Side-chain changes in a minibinder against a thymidylate synthase family protein

The starting design was an 86-residue minibinder with two helices, the first of which made most of the contacts with its target, a thymidylate synthase/dCMP hydroxymethylase domain-containing protein. All structures and effects on binding here are a prediction model's estimates, presumably sensible but never measured.

Target sequence: MNLEFIESTTLPDAWFQCIDRILESGRKYTIDRGSYEGQQRLEFDYITVHIKYPGVRPLLPDIPPHLGIPNPVADGYLEEYLPYLMTSTKKEGEDYTYGERLAGWNYFEFPNTKSFTDSIEVITLSGLSDYLDFIEIDQISEVINMYKEDGHRTNQACMSVSAPSDISLKDPPCLRTIDTRISDGHLHFVVYFRSWDLYSGFPANLGAIQLLKEYMSAEIGVDDGEIIASSKGLHLYDYAWKLAELRAGKEIING

Starting binder: KKKFNKRLYEFFERIYDEALDDLERRRAAAERRLRRGGSSSDSDDDFYDDDGYDSYDSLSYLAEELDRSYDRMVAYKRDLREEYLR

Predicted complex (target, then binder):
Amino acid sequence: MNLEFIESTTLPDAWFQCIDRILESGRKYTIDRGSYEGQQRLEFDYITVHIKYPGVRPLLPDIPPHLGIPNPVADGYLEEYLPYLMTSTKKEGEDYTYGERLAGWNYFEFPNTKSFTDSIEVITLSGLSDYLDFIEIDQISEVINMYKEDGHRTNQACMSVSAPSDISLKDPPCLRTIDTRISDGHLHFVVYFRSWDLYSGFPANLGAIQLLKEYMSAEIGVDDGEIIASSKGLHLYDYAWKLAELRAGKEIING
Amino acid sequence: KKKFNKRLYEFFERIYDEALDDLERRRAAAERRLRRGGSSSDSDDDFYDDDGYDSYDSLSYLAEELDRSYDRMVAYKRDLREEYLR
């Protein structure tokens, strides 16, 4: 496996450097099955992107108009998306949102485990719901409270988008983890994507994650810090190859 | 079902207001460029007819897209307020 590392300044700089690098060293793959069969993509084996000043505006790439190509993320998209990252608000018809997992994850537990165990024949299939408490967890609030109450040096302030049951889903969420650290009075995020669209997904996701970090840093009472983003599958779909070549001023290098 | 807490609502409102201000600035810039491109009374004799980047049609499309984006953002802000007050 080839490991890629990019040191960058702003979110648009990180995006451009990834675009430039994937045209040079990305591996070509063809999708064998499913709705995208026959589609090609360039992909990194594994990449880490360090973003020093992710809060510098603009958050999104702004492609020079003379290139004649649209911006990878439309104006207003980031603002429309925020509730679906930062709250349990769900889009109609969506299987999941990141906000459901980050800010309003529902699970159940047995409220009276001794009584439940003693009455196991009562719960043999009917009435099971009568013995369960449904709990909603807001990881965003929990991390804010943890830093305010337990101090800034905790190593437990990690948010999970992942659930163990995701392994059984046909298409589980691409974002898996938002881990956090406070260092020298700055809130840093460390994020992992199992698969990640470079052209539109990368700038849209990191722009929204940066806004989440700005919210959380203000609530904790610290300064906004950096983003470290990693993926085992940051890729550029074939529809975007020409767009990327025009933006970077170079052609794909078959390697 | 779930309402935003007050601090989160105020954060979203600030982000939406910043986006609206940015869209207004960008629209004003596009309109100034349109006036420059169309303001000459004798464009064949001027140095202004050699603008290789931005045609009148491209600038007009950009200004219209910025207007549509502005209107969508106003609607999102209104919807957010209604959800918060429910």

On the binder's first helix, L8, F11, F12 and I15 covered a largely hydrophobic target patch around L82, P83, M86, L211 and Y215, while binder R7 formed a salt bridge with target E219. Both helices also met an acidic target stretch containing D75, E79 and E80. Each trial was compared with the reference, meaning the best design so far.

Trial 1 changed F to H at position 4, F to W at 12, R to D at 26 and S to H at 69. Predicted affinity decreased sharply, and no reliable pose emerged. Binder F12 had fitted against target L82, P83, M86 and T87, where tryptophan may be too bulky. Binder R26 had paired with target D75, which an aspartate would probably repel.

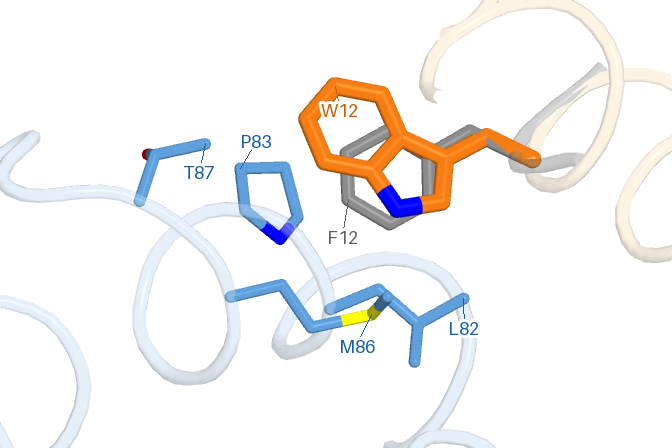
F to W at position 12 beside target L82, P83, M86 and T87, with the old side chain gray, the new one orange and target residues blue. Each close-up shows one of several predicted models, with close polar atoms joined by dashes; the text goes by what most predictions agree on, which may be fewer bonds.

Trial 2 changed A to G at position 19 and S to A at 69. The pair was predicted to stabilize the complex, and this became the reference. On the second helix, A69 rested against target D75, which serine had only grazed, while binder G19 gave up most of its contact with target E79. Alanine's packing and helix preference may have outweighed that loss, though neither change was tested alone.

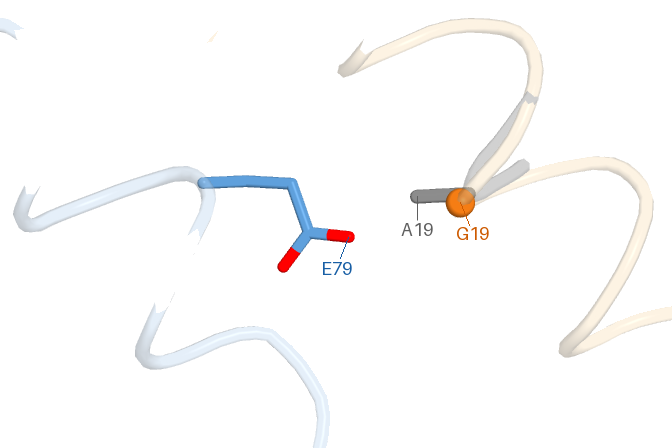
A to G at position 19, next to target E79.

Trial 3 changed F to M at position 11 and M to E at 73. The result was a large decrease in predicted affinity, with the binder's placement uncertain. It had lost the ring that lay against target M86, L211, E214 and Y215, and gained a negative charge where methionine had touched target G76 and E79. Either could have been costly.

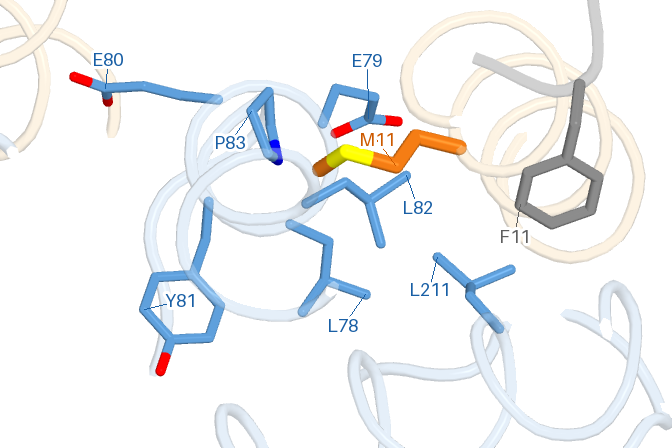
F to M at position 11, overlaid on the reference pose, with target L78 through P83 and L211.

Trial 4 changed D to R at position 51 and Y to L at 76. Predicted affinity was essentially unchanged, so the reference stayed. Binder L76 still lay against target E80 without tyrosine's hydrogen bond, suggesting that bond was dispensable. In the binder's loop, R51 only brushed target H66.

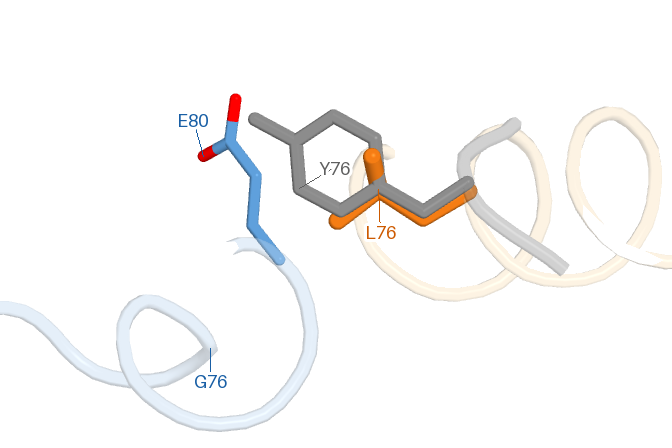
Y to L at position 76, near target G76 and E80.

Trial 5 changed F to I at position 12 and E to Y at 18. These were predicted to destabilize the complex and were dropped. Binder I12 reached target L82 but not P83, M86 or T87, and new contacts from binder L8 to the latter two apparently did not compensate. Position 18 also lost its faint contact with target R57.

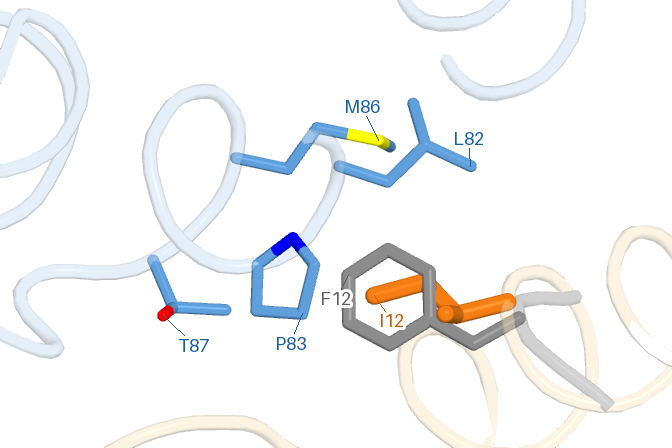
F to I at position 12, with target L82, P83, M86 and T87.

Trial 6 changed N to Q at position 5, F to K at 11, F to Y at 12 and L to V at 80. Predicted affinity fell steeply, leaving no dependable pose. Binder N5 and L80 had been marginal to the interface, so the likelier cause was putting a charge and a hydroxyl where two phenylalanines had covered the hydrophobic patch.

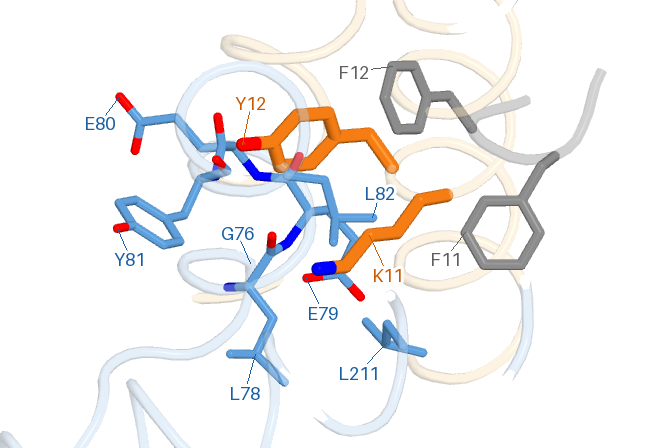
F to K at position 11 and F to Y at 12, overlaid on the reference pose, with target residues including E79, L82 and L211.

Trial 7 changed L to F at position 23, S to A at 41, L to Y at 59 and M to T at 73. Predicted affinity increased, and all four were carried into a new reference. Binder F23 covered target G76 as well as D75, plausibly because glycine leaves room for a flat ring. Binder Y59 gained a contact with target P65, and aromatic rings often pack well on proline. Binder T73 kept only target E79, and binder A41 made no lasting contact. Elsewhere, binder R26 added a salt bridge to target D62 and binder L66 settled against target D75, although binder D22 now sat near that like charge. The gain cannot be assigned to any single change.

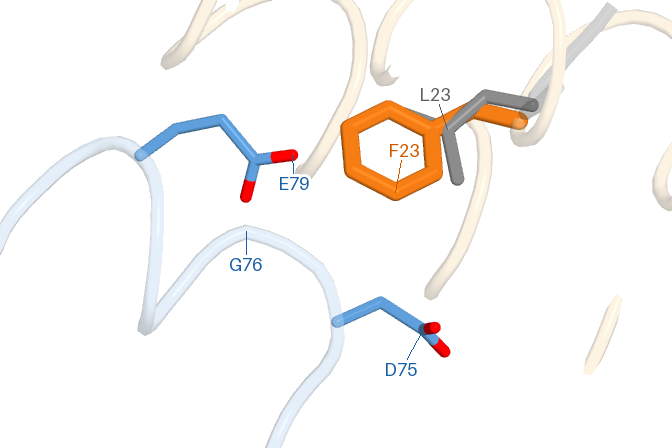
L to F at position 23, beside target D75, G76 and E79.

Trial 8 changed K to R at position 3, L to F at 8, F to Y at 11 and Y to L at 76. The set was predicted to destabilize the complex severely, and the binder could not be placed reliably. Leucine at 76 had seemed tolerable earlier, so suspicion fell on the larger side chain at 8, facing target Y215, and the hydroxyl at 11, facing the hydrophobic patch.

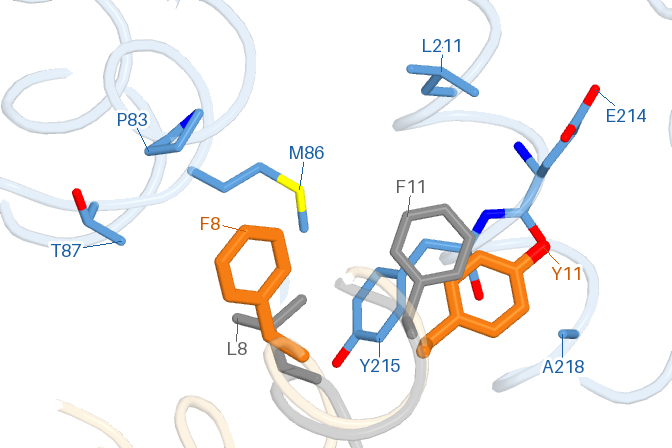
L to F at position 8 and F to Y at 11, with target residues including M86, L211 and Y215.

Trial 9 changed F to L at position 4, R to F at 7, Y to F at 16 and T to K at 73. A large drop in predicted affinity followed, with no trustworthy pose. Lysine might have suited target E79, but the binder had lost the groups that formed a salt bridge with target E219 and a hydrogen bond to the backbone of E79, along with the ring on target T87.

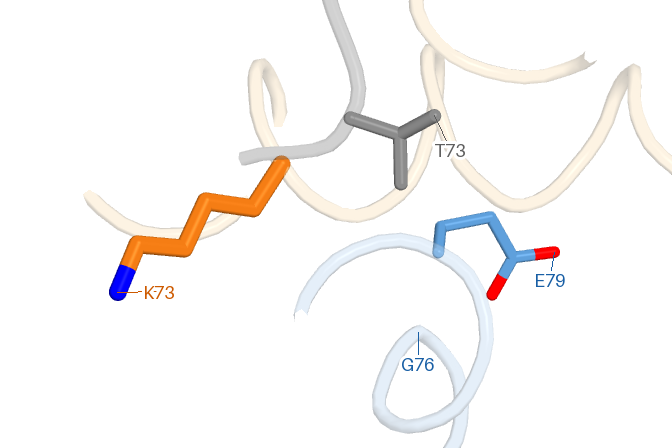
T to K at position 73, overlaid on the reference pose, with target G76 and E79.

Trial 10 changed K to T at position 3, Y to L at 53, T to N at 73 and Y to K at 76. Predicted affinity decreased, and the reference stood. Binder K76 did form a salt bridge with target E80, but binder N73 only skimmed target G76 and E79, and binder L66 came away from target D75. Lost packing may have cost more than the charge pair returned.

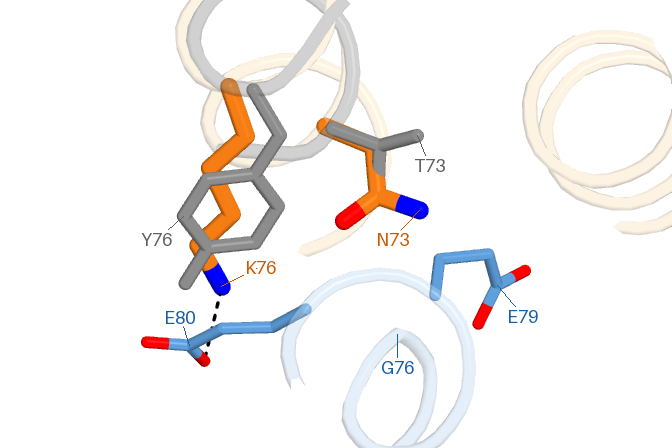
T to N at position 73 and Y to K at 76, near target G76, E79 and E80.

Trial 11 changed L to F at position 8, F to Y at 11, L to R at 62 and A to G at 69. The complex was predicted to be far less stable, and its arrangement was uncertain. The changes at 8 and 11 were shared with trial 8, again implicating the hydrophobic patch, though glycine also removed the methyl group that had touched target D75.

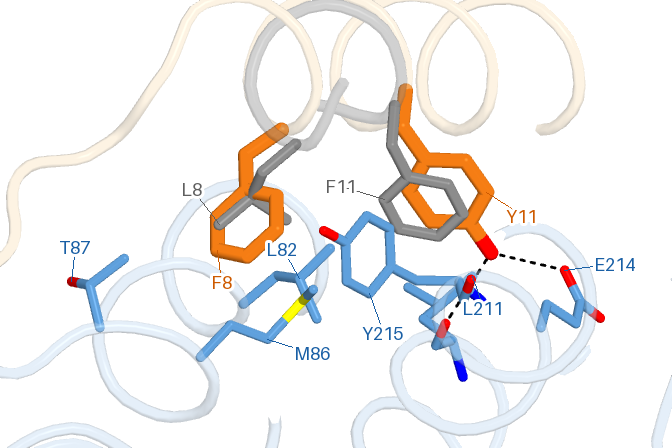
L to F at position 8 and F to Y at 11, with target residues including L82, M86, L211 and Y215.

Trial 12 changed L to F at position 8, F to L at 11, F to N at 23 and T to E at 73. Predicted affinity decreased greatly, and no convincing pose remained. Plausible causes included the reshaped contact with target Y215, the missing ring over target D75 and G76, and an acid beside target E79.

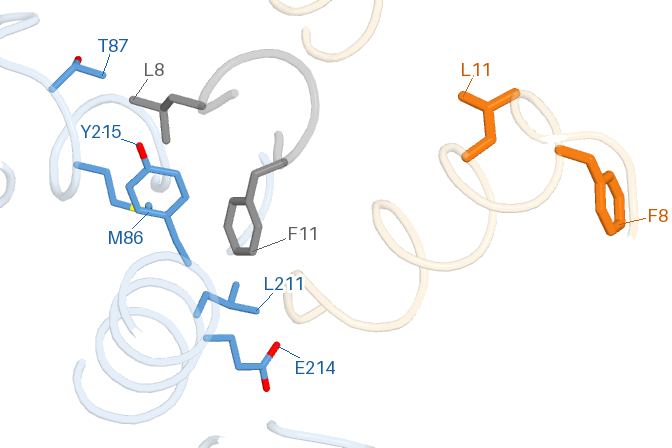
L to F at position 8 and F to L at 11, overlaid on the reference pose, with target M86, T87, L211, E214 and Y215.

Trial 13 changed S to A at position 43 and V to A at 74. This was predicted to destabilize the complex strongly, leaving the pose unresolved. Neither original residue had touched the target consistently, so the contacts did not explain the result.

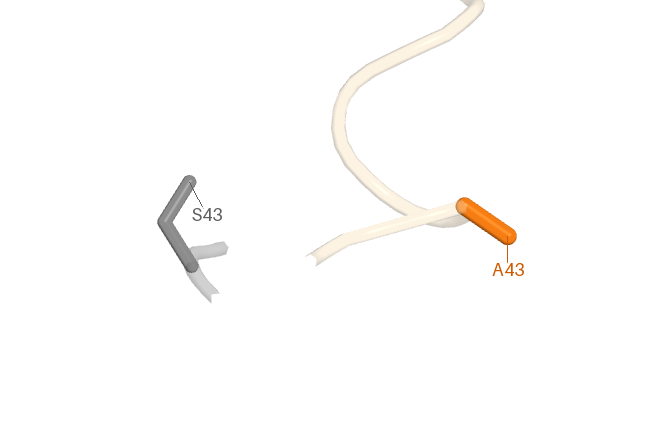
S to A at position 43, overlaid on the reference pose, with no target residue near enough to draw.

Trial 14 changed Y to M at position 16 and D to S at 44. Predicted affinity held about level, and the reference was kept. Binder M16 still leaned on target E79 without the hydrogen bond to its backbone, while binder Y76 lost contact with that glutamate. Loop position 44 stayed out of the interface. Packing alone may therefore suffice at 16.

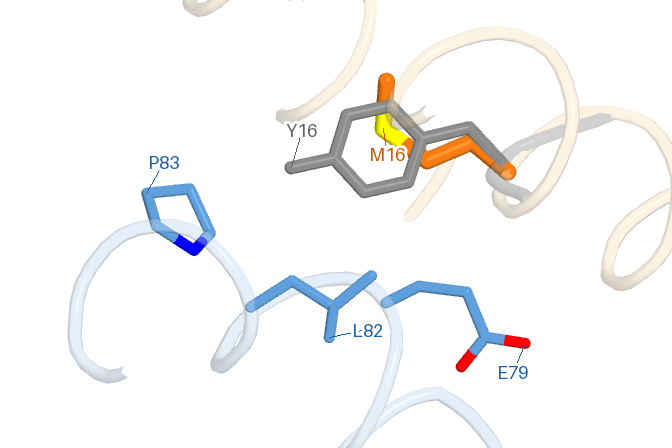
Y to M at position 16, beside target E79, L82 and P83.

Trial 15 changed L to A at position 8 and T to S at 73. Predicted affinity dropped heavily, with no secure placement of the binder. Both side chains became smaller, which presumably thinned the packing on target Y215 and E79, respectively.

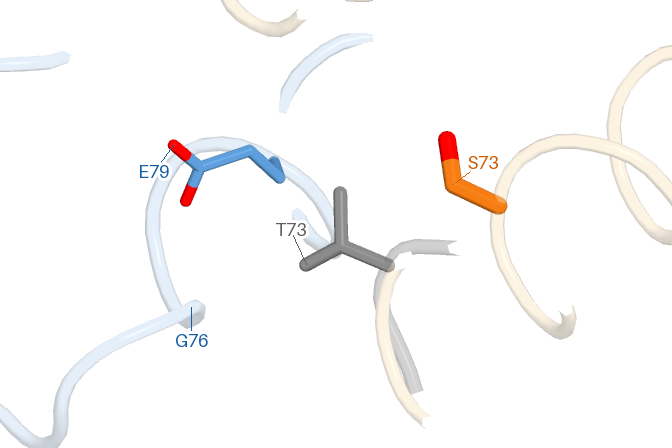
T to S at position 73, overlaid on the reference pose, with target G76 and E79.

The best design overall came from trial 7, carrying G19 and A69 from trial 2 along with F23, A41, Y59 and T73. Its predicted affinity exceeded that of the start, and its interface was modelled with confidence.

Final binder: KKKFNKRLYEFFERIYDEGLDDFERRRAAAERRLRRGGSSADSDDDFYDDDGYDSYDSYSYLAEELDRAYDRTVAYKRDLREEYLR

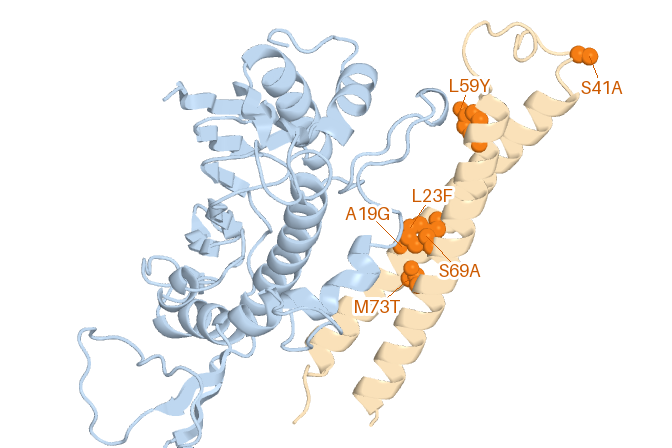
The final complex, with the target pale blue, the binder pale orange and side chains that differ from the start as orange spheres.

The predictions favored a binder that covered the target's hydrophobic patch with L8, F11 and F12, supported by the untested I15. Every variant altering 8, 11 or 12 fared worse, although always alongside other changes. The favored design also had arginines at 7 and 26 facing target E219, D62 and D75, aromatic rings at 23 and 59 over target G76 and P65, and compact, uncharged residues at 69 and 73. At binder positions 16 and 76, packing seemed to matter more than hydrogen bonding. The predictions argued against resizing the hydrophobic anchors or making them polar, placing acids at 26 or 73 opposite the target's acidic stretch, and giving up packing there for a salt bridge.